# Mutating an antibody Fv against CutA

The target is CutA, a divalent-cation tolerance protein from a Saprospiraceae bacterium.

Target sequence: MIESRKILILYCPVPDEEIALQLGSKLVHLRLAACTQYWPVTSQFFWEGQAQKEGEYILWVKTFVELGMRAQNFLTENHPYRTACILTLHASVNEAYYSWMKTELGE

Starting Fv: VH: EVKLLESGGGLVKPGGSLKLSCTASGIKFRRYPMSWVRQIPEKRLEWVASIRDDGETNYPDSVAGRFTISRDNVRNILYLQMSSLRSEDTALYYCARRIYYFYWGQGTLVTVSS VL: DIVMTQAAFSNPVTLGTSASISCRSTKSLHPDSLRSSLYWYLQKPGQSPQLLIYQVDIRKSGVPNRFSSSGSGTDFTLRISRVEAEDVGVYYCAQSEEYPYTFGGGTKLEIK

Predicted structure:
């Protein structure tokens, strides 16, 4: 059953690889995430009336719902941007991965 | 490779003004908080100004009201406008990127002397 | 303001032996935030300061593993195993717990 093993994913754009590494590594060490991943992206948006195209990184955080607020607060407090984007996504995972996450996060 | 290069230091009389510049390369300048830190010759390091990506500034009491930090995010230049200079402002002034720690430039010397 | 206190000189050491440098803050520092941390910088003669350690005990990439740091609350220690001639300089601790950001007075590493 896909919906029987629910987790939380935080999707957080950051300006470069070093920021993604530092935030992601600390979340894992604080046991606020079982796993973090990051990858490069190109962002397009307007800033001060002009179109922008910039390389950024996406930080992808896999955790449990009960840890979500703490993980989001950590990202907000430590993000280089004053107004950071932190998307919250709900997902289901396979049973073996869910069990591994429980082990790592001390359920 | 991050490169921060300060300029605009020199000799100035008490009460005078001076504007320091720092050119930045190898980083997404617009995205990073930037700072000025000074070092009194052979002694203390003292943080003197910070500016965030949104333009919010912070200063210690020792320079508040006399120094103004600003940034040009198009040309990737950080500025420090210093006014009402005093002899105790004599120092080597470093441009620094600060997000979790300071990454330092080379410094530019400001001497305030009669 | 948080005051960071260091002795002006280390105990003199022989090349290849260990050195320790202490730092004390007037307020407890909390390492759970990447922003609110204790830092160690080295300023070699004629150079700008360079980061050695952040988050109390995390070495910056490229810093030799003979550098280590420990501590909590108000008391922190930088240790250098197998001191080399290139380690000569002034070591600064710094805090970013709150504005104004402040630095220790620096500890000059002395070699016998």
């Amino acid at each position: 059953m896909i919906e029987s093993r629910k987790i939380l994913i935080l999707y957080c754009p950051v300006p470069d690889e070093e920021i993604a590494l530092q935030l992601g590594s600390k979340l894992v060490h604080l046991r606020l995430a079982a796993c973090t991943q990051y990858w490069p992206v190109t962002s397009q948006f307007f800033w001060e009336g002009q179109a922008q195209k910039e390389g950024e990184y996406i930080l992808w955080v896999k955790t449990f719902v009960e840890l979500g607020m703490r993980a989001q607060n950590f990202l907000t407090e430590n993000h280089p941007y004053r107004t950071a984007c932190i998307l919250t996504l709900h997902a289901s995972v396979n049973e073996a991965y869910y069990s591994w996450m429980k082990t790592e996060l001390g359920e | 490779e991050v490169k921060l290069l300060e300029s605009g230091g020199g000799l100035v009389k008490p009460g005078g003004s001076l504007k320091l510049s720092c050119t930045a390369s190898g980083i997404k300048f617009r995205r990073y908080p930037m700072s000025w830190v000074r070092q009194i010759p052979e002694k203390r390091l003292e943080w003197v100004a910070s500016i965030r990506d949104d333009g919010e500034t912070n200063y210690p009491d020792s320079v508040a009201g006399r120094f103004t930090i600003s940034r040009d995010n198009v040309r990737n230049i950080l500025y420090l406008q210093m006014s009402s200079l005093r002899s105790e402002d004599t120092a080597l002034y470093y441009c620094a990127r600060r997000i979790y720690y300071f990454y330092w430039g080379q410094g530019t010397l400001v001497t305030v002397s009669s | 303001d948080i005051v960071m206190t260091q002795a002006a000189f280390s105990n003199p050491v022989t090349l290849g032996t260990s050195a320790s440098i202490s730092c004390r803050s007037t307020k407890s520092l909390h390492p759970d935030s990447l922003r609110s941390s204790l830092y160690w910088y080295l300023q070699k003669p004629g150079q700008s300061p360079q980061l050695l350690i952040y988050q109390v005990d995390i070495r910056k990439s490229g810093v030799p593993n003979r550098f280590s740091s420990s501590g909590s609350g108000t008391d922190f220690t930088l240790r250098i195993s197998r001191v080399e001639a290139e380690d000569v300089g002034v070591y600064y601790c710094a805090q970013s717990e709150e504005y104004p950001y402040t630095f220790g007075g620096g500890t000059k590493l002395e070699i016998k």

The site spans helical residues such as Ile19, Gln22, Lys26 and Asn78, loop residues including Pro80, Tyr81 and Arg82, and the strand residue Glu54. Binder residues are marked VH or VL, and unmarked residues belong to the target. Numbering is sequential along each chain. Every structure and binding effect here is computed, not measured.

## Step 1: VH Asp54Tyr + VH Glu56Ser + VL Arg35Lys

Q: What follows from removing two CDR-H2 acids and exchanging a CDR-L1 base?

A: The combination is predicted to be neutral, so the start remains the running best. Both acids give up salt bridges to Arg82, though VH Tyr54 rests against it, perhaps compensating. VL Lys35 keeps hydrogen bonds to Glu77 and Asn78 but loses the one to His79.

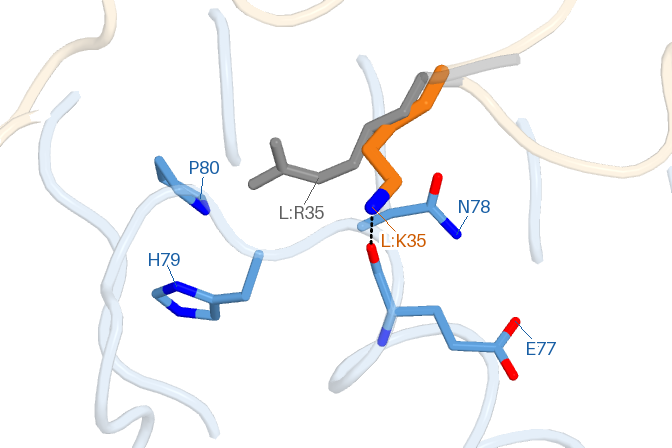
VL Arg35Lys near Glu77, Asn78 and His79, with the old side chain gray, the new orange and target residues blue. Each close-up shows one of several predicted models, with close polar atoms joined by dashes; the text follows the consensus of the predictions, so the two can differ.

## Step 2: VH Arg30Tyr + VH Asp54Ile + VH Tyr100Phe

Q: How does a less polar residue in each heavy-chain CDR fare?

A: This set is predicted to be deleterious. No reliable pose emerges, but removing the salt bridges from VH Arg30 to Glu54 and VH Asp54 to Arg82 may contribute.

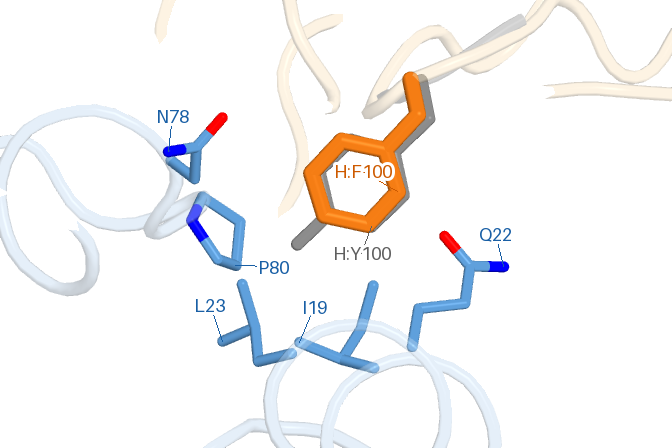
VH Tyr100Phe beside Ile19, Gln22 and Asn78.

## Step 3: VH Arg31Trp + VH Tyr32His + VH Arg52Met

Q: What happens when two arginines go and a tyrosine becomes histidine?

A: The predicted effect is neutral, and the start stays. VH Trp31 trades salt bridges to the target's Glu54 and Glu56 for packing against Pro15 and Pro80, possibly an even exchange. VH His32 preserves the hydrogen bond to Asp16, while VH Met52 makes no lasting contact.

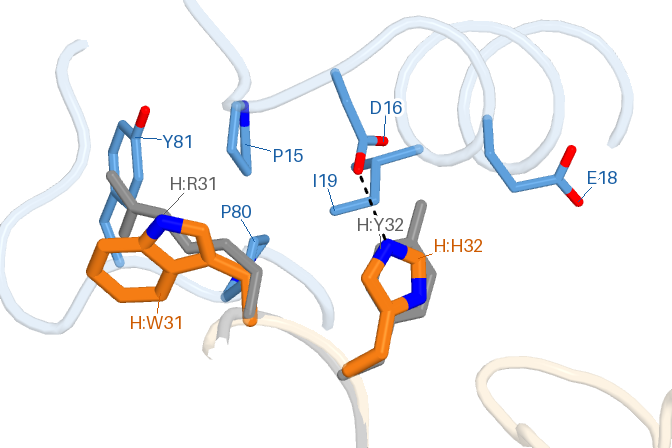
VH Arg31Trp + VH Tyr32His near Pro15, Asp16 and Tyr81.

## Step 4: VH Glu56Asp + VL Asp32Asn + VL Ser33Glu

Q: What if one acid shortens and a CDR-L1 charge moves along one position?

A: These mutations are predicted to be deleterious. The pose is uncertain, leaving the cause open. Previously, VH Glu56 paired with Arg82, VL Asp32 grazed Lys26, and VL Ser33 hydrogen-bonded to Asn78.

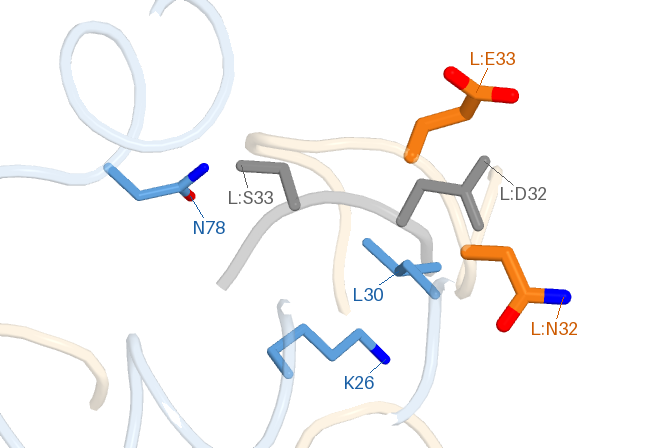
VL Asp32Asn + VL Ser33Glu near Lys26, Leu30 and Asn78.

## Step 5: VH Tyr100Arg + VL Ser33Thr

Q: How does arginine in CDR-H3 fare alongside threonine in CDR-L1?

A: The pair is predicted to be deleterious, with no dependable pose. VH Tyr100 lay against Ile19, Gln22 and Asn78, where a flexible cation may be a poor substitute for a ring. Threonine could also disturb the VL Ser33 hydrogen bond.

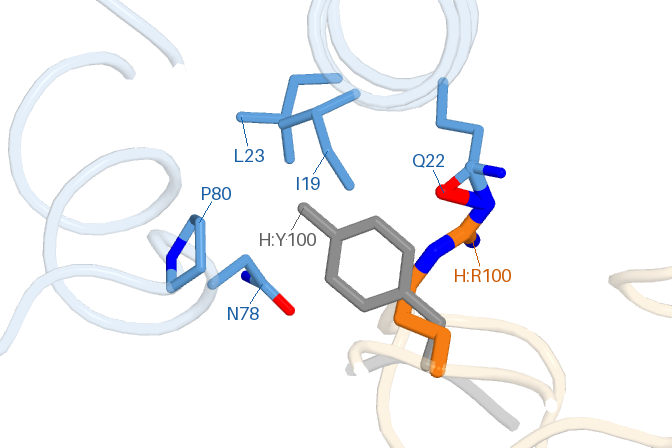
VH Tyr100Arg beside Ile19, Gln22 and Leu23.

## Step 6: VH Arg52His + VH Tyr100Phe

Q: What comes of adding a CDR-H2 histidine and deleting a CDR-H3 hydroxyl?

A: The change is predicted to be beneficial and becomes the running best. VH His52 settles against Arg82, which arginine only brushed, perhaps relieving charge repulsion. VH Phe100 loses the hydrogen bond to the Asn78 backbone but reaches nonpolar Leu23. Neither mutation is tested alone, though this result suggests phenylalanine was not the problem in step 2.

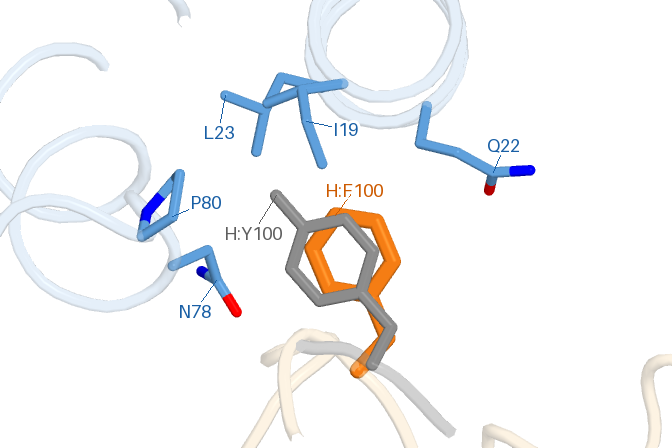
VH Tyr100Phe among Ile19, Gln22, Leu23 and Asn78.

## Step 7: VH Arg30Ile + VL Asp32Glu + VL Arg35Glu

Q: What if one arginine turns nonpolar, another turns acidic, and an aspartate lengthens?

A: A deleterious effect is predicted, and the placement is unresolved. VH Ile30 cannot keep the salt bridge to Glu54, and VL Glu35 may repel Glu77, which the arginine touched.

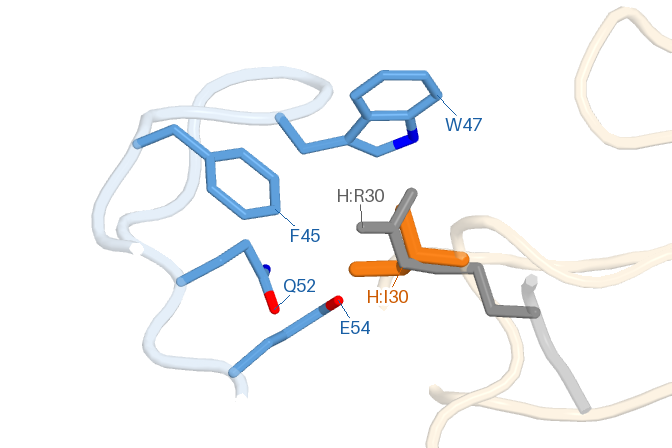
VH Arg30Ile near Trp47 and Glu54.

## Step 8: VH Tyr32Leu + VH Phe100Thr + VL Ile58Val

Q: How do three smaller side chains perform?

A: They are predicted to be strongly deleterious. No trustworthy pose results, but the lost rings are plausible causes: VH Tyr32 touched Pro15 and hydrogen-bonded to Asp16, and VH Phe100 covered Ile19, Gln22 and Leu23. VL Ile58 only skimmed Lys26.

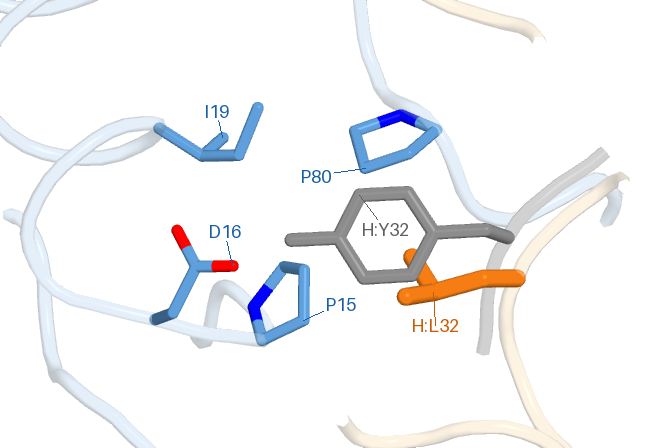
VH Tyr32Leu beside Pro15 and Asp16.

## Step 9: VH Ile99Gln + VL Arg35Lys

Q: What does a CDR-H3 amide do together with a CDR-L1 lysine?

A: The pair is predicted to be neutral, leaving step 6 as the running best. VH Gln99 retains contact with Ile19 and Pro80 and hydrogen-bonds to the Asn78 backbone. VL Lys35 loses hydrogen bonds to Glu77 and Asn78, which may offset that gain.

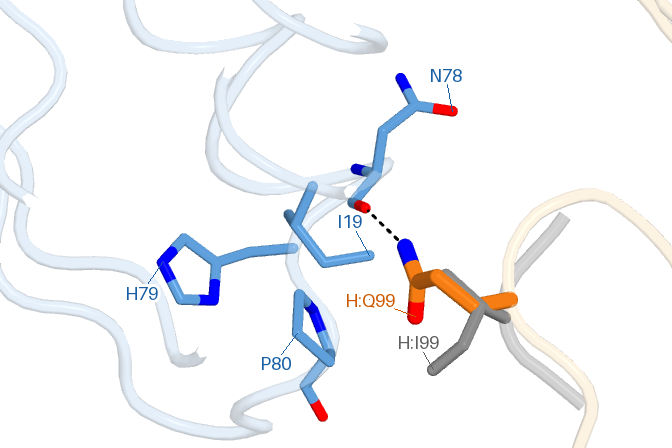
VH Ile99Gln near Ile19, Asn78 and Pro80.

## Step 10: VH Tyr32Lys + VH Glu56Trp + VH Ile99Tyr

Q: What results when one ring leaves and two arrive elsewhere?

A: The outcome is predicted to be deleterious, without a credible pose. The VH Tyr32 ring against Pro15 is again gone, and the larger residues may crowd Arg82 or the space by Ile19 and Pro80.

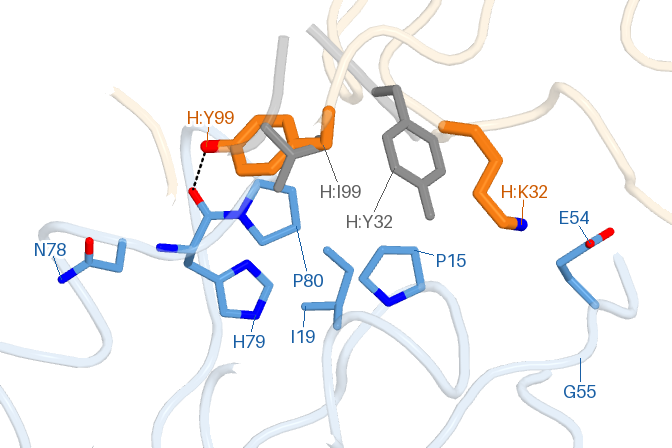
VH Tyr32Lys + VH Ile99Tyr near Pro15, Ile19 and Pro80.

## Step 11: VH Lys28Met + VH Arg97Lys + VL Ile58Thr

Q: How do these changes in CDR-H1, CDR-H3 and CDR-L2 combine?

A: Together they are predicted to be deleterious. The pose is doubtful, but methionine cannot reproduce the VH Lys28 hydrogen bonds to the Pro15 and Gly55 backbones. The other two positions had only marginal contact.

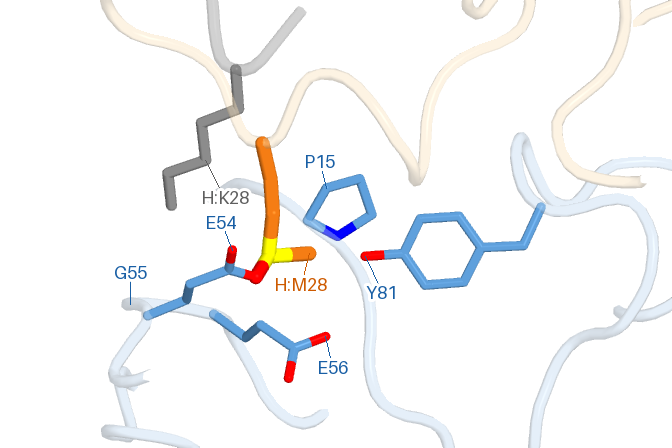
VH Lys28Met near Pro15 and Gly55.

## Step 12: VH Asp53Leu + VH Asp54Thr

Q: What happens when adjacent CDR-H2 aspartates lose their charges?

A: The prediction is strongly deleterious, with no settled pose. VH Asp53 touched Tyr81 and hydrogen-bonded to the Arg82 backbone, while VH Asp54 paired with the Arg82 side chain. Since step 1 tolerates replacing VH Asp54, losing VH Asp53, or both together, may matter more.

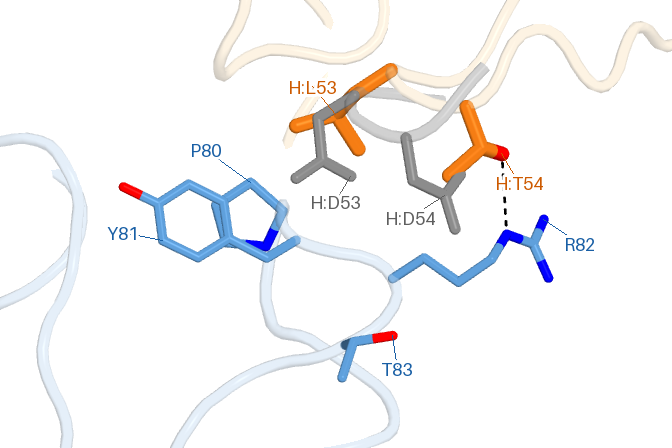
VH Asp53Leu + VH Asp54Thr beside Tyr81 and Arg82.

## Step 13: VH His52Tyr + VH Glu56Asp + VL Ser33Glu

Q: How do two mutations from step 4 behave with a CDR-H2 tyrosine?

A: This grouping is predicted to be neutral and is not kept. VH Tyr52 still meets Arg82, whose salt bridge passes from VH Asp54 to VH Asp56. VL Glu33 pairs with Arg70, while VL Gln55 loses its hydrogen bond to Lys26. This casts suspicion on VL Asp32Asn in step 4, although the backgrounds differ.

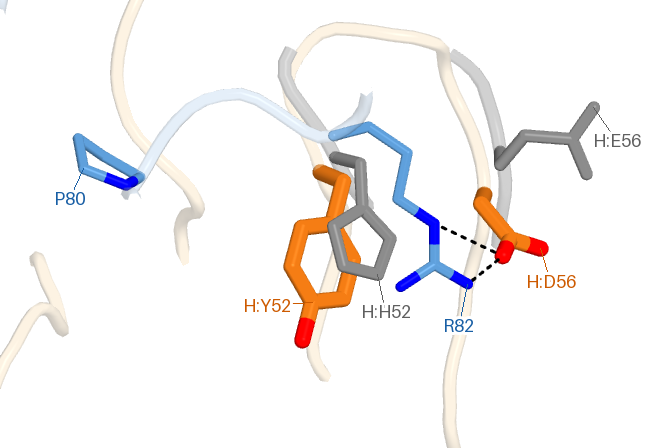
VH His52Tyr + VH Glu56Asp near Pro80 and Arg82.

## Step 14: VH Phe100Ile + VL Leu34Asp

Q: What if a ring becomes aliphatic and a leucine becomes acidic?

A: The pair is predicted to be deleterious, and its position on the target is unclear. VL Leu34 lay against Lys26 and Phe74, so aspartate probably sacrifices nonpolar contact. Isoleucine may also cover less of the Ile19 and Leu23 surface than VH Phe100.

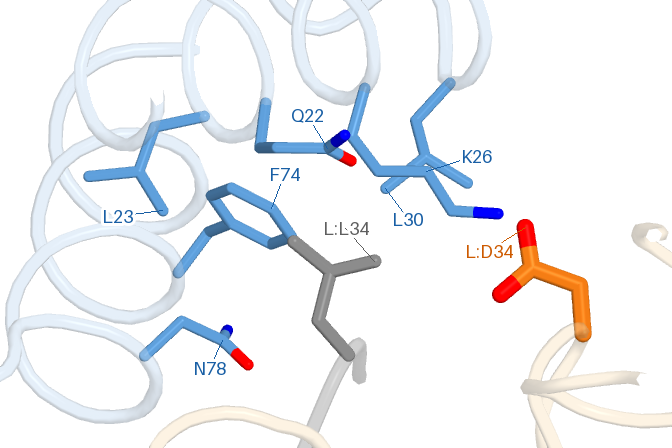
VL Leu34Asp near Leu23, Lys26 and Phe74.

## Step 15: VH Arg31Lys + VL Pro31Lys + VL Arg35Lys

Q: What do three lysines across CDR-H1 and CDR-L1 do?

A: The trio is predicted to be beneficial, giving a new running best. VH Lys31 preserves the salt bridges to the target's Glu54 and Glu56. VL Lys31 merely brushes Lys26, VL Lys35 shifts a hydrogen bond from the Glu77 backbone to that of His79, and VL Leu34 regains Gln22. These small changes do not clearly explain the gain.

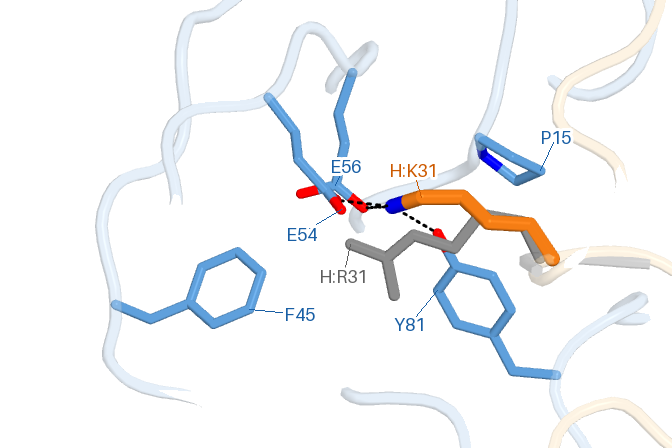
VH Arg31Lys near the target's Glu54, Glu56 and Tyr81.

## Step 16: VH Ile99Gln + VL Lys31His + VL Tyr54Gln

Q: How do two glutamines, one in the framework, fare with a histidine?

A: Their net effect is predicted to be neutral, so step 15 stands. VH Gln99 again hydrogen-bonds to the Asn78 backbone, and VL Gln54 to Lys26, while VL His31 makes no steady contact. Losses may balance the gains: VH Phe100 leaves Ile19, and VL Ser33 releases Asn78.

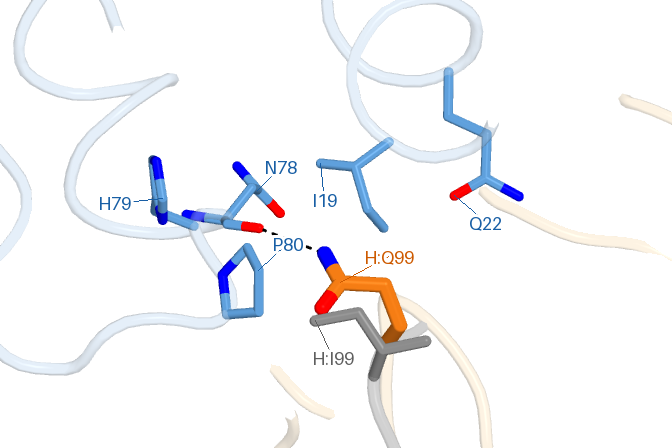
VH Ile99Gln beside Ile19, Asn78 and Pro80.

## Step 17: VH Tyr101Glu + VH Phe102Gln + VL Leu34Phe

Q: What if two CDR-H3 rings turn polar while CDR-L1 gains a ring?

A: This combination is predicted to be strongly beneficial and is kept. The pose shifts, and VH Glu101 forms a salt bridge with Lys26, where tyrosine had no stable contact. VL Phe34 meets Met69 and Arg70, away from leucine's patch around Leu23 and Phe74, while VH Gln102 stays off the target. The new charge pair and packing plausibly help, but their shares cannot be separated.

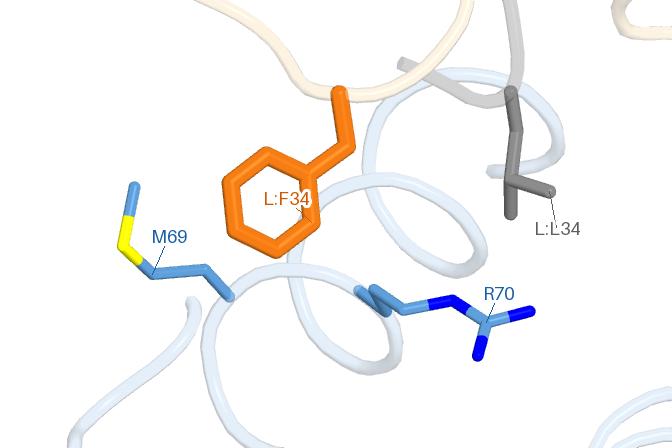
VL Leu34Phe with Met69 and Arg70.

## What the predictions favor

The overall best combines steps 6, 15 and 17. It has a confidently modelled interface and is predicted to be far better than the start.

Final Fv: VH: EVKLLESGGGLVKPGGSLKLSCTASGIKFRKYPMSWVRQIPEKRLEWVASIHDDGETNYPDSVAGRFTISRDNVRNILYLQMSSLRSEDTALYYCARRIFEQYWGQGTLVTVSS VL: DIVMTQAAFSNPVTLGTSASISCRSTKSLHKDSFKSSLYWYLQKPGQSPQLLIYQVDIRKSGVPNRFSSSGSGTDFTLRISRVEAEDVGVYYCAQSEEYPYTFGGGTKLEIK

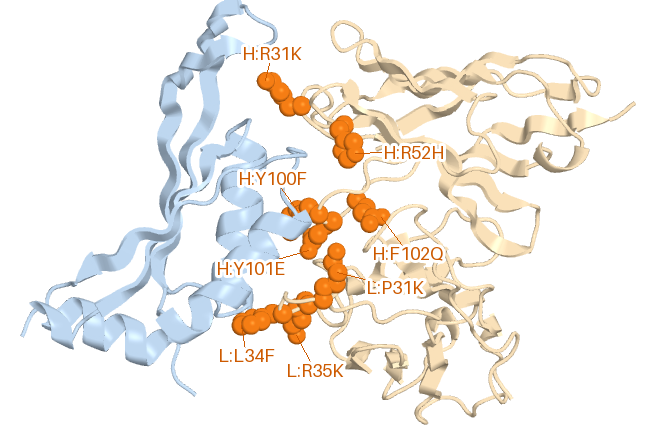
The final complex, with the target pale blue, the binder pale orange and side chains that differ from the start as orange spheres.

The predictions favor rings against the target's nonpolar patches: VH Phe100 by Leu23 and Phe74, VH Tyr32 by Pro15, Ile19 and Pro80, and VL Phe34 by Met69. Complementary charges surround them, with VH Arg30 and VH Lys31 facing Glu54, VH Glu101 facing Lys26, and VH Asp53 and VH Asp54 addressing Arg82 beside VH His52.

Avoid nonaromatic residues at VH 32 or VH 100, removing VH Arg30, neutralizing both CDR-H2 aspartates, and acids at VL 34 or VL 35. Each appears only in combinations predicted to be deleterious, so individual blame remains an inference.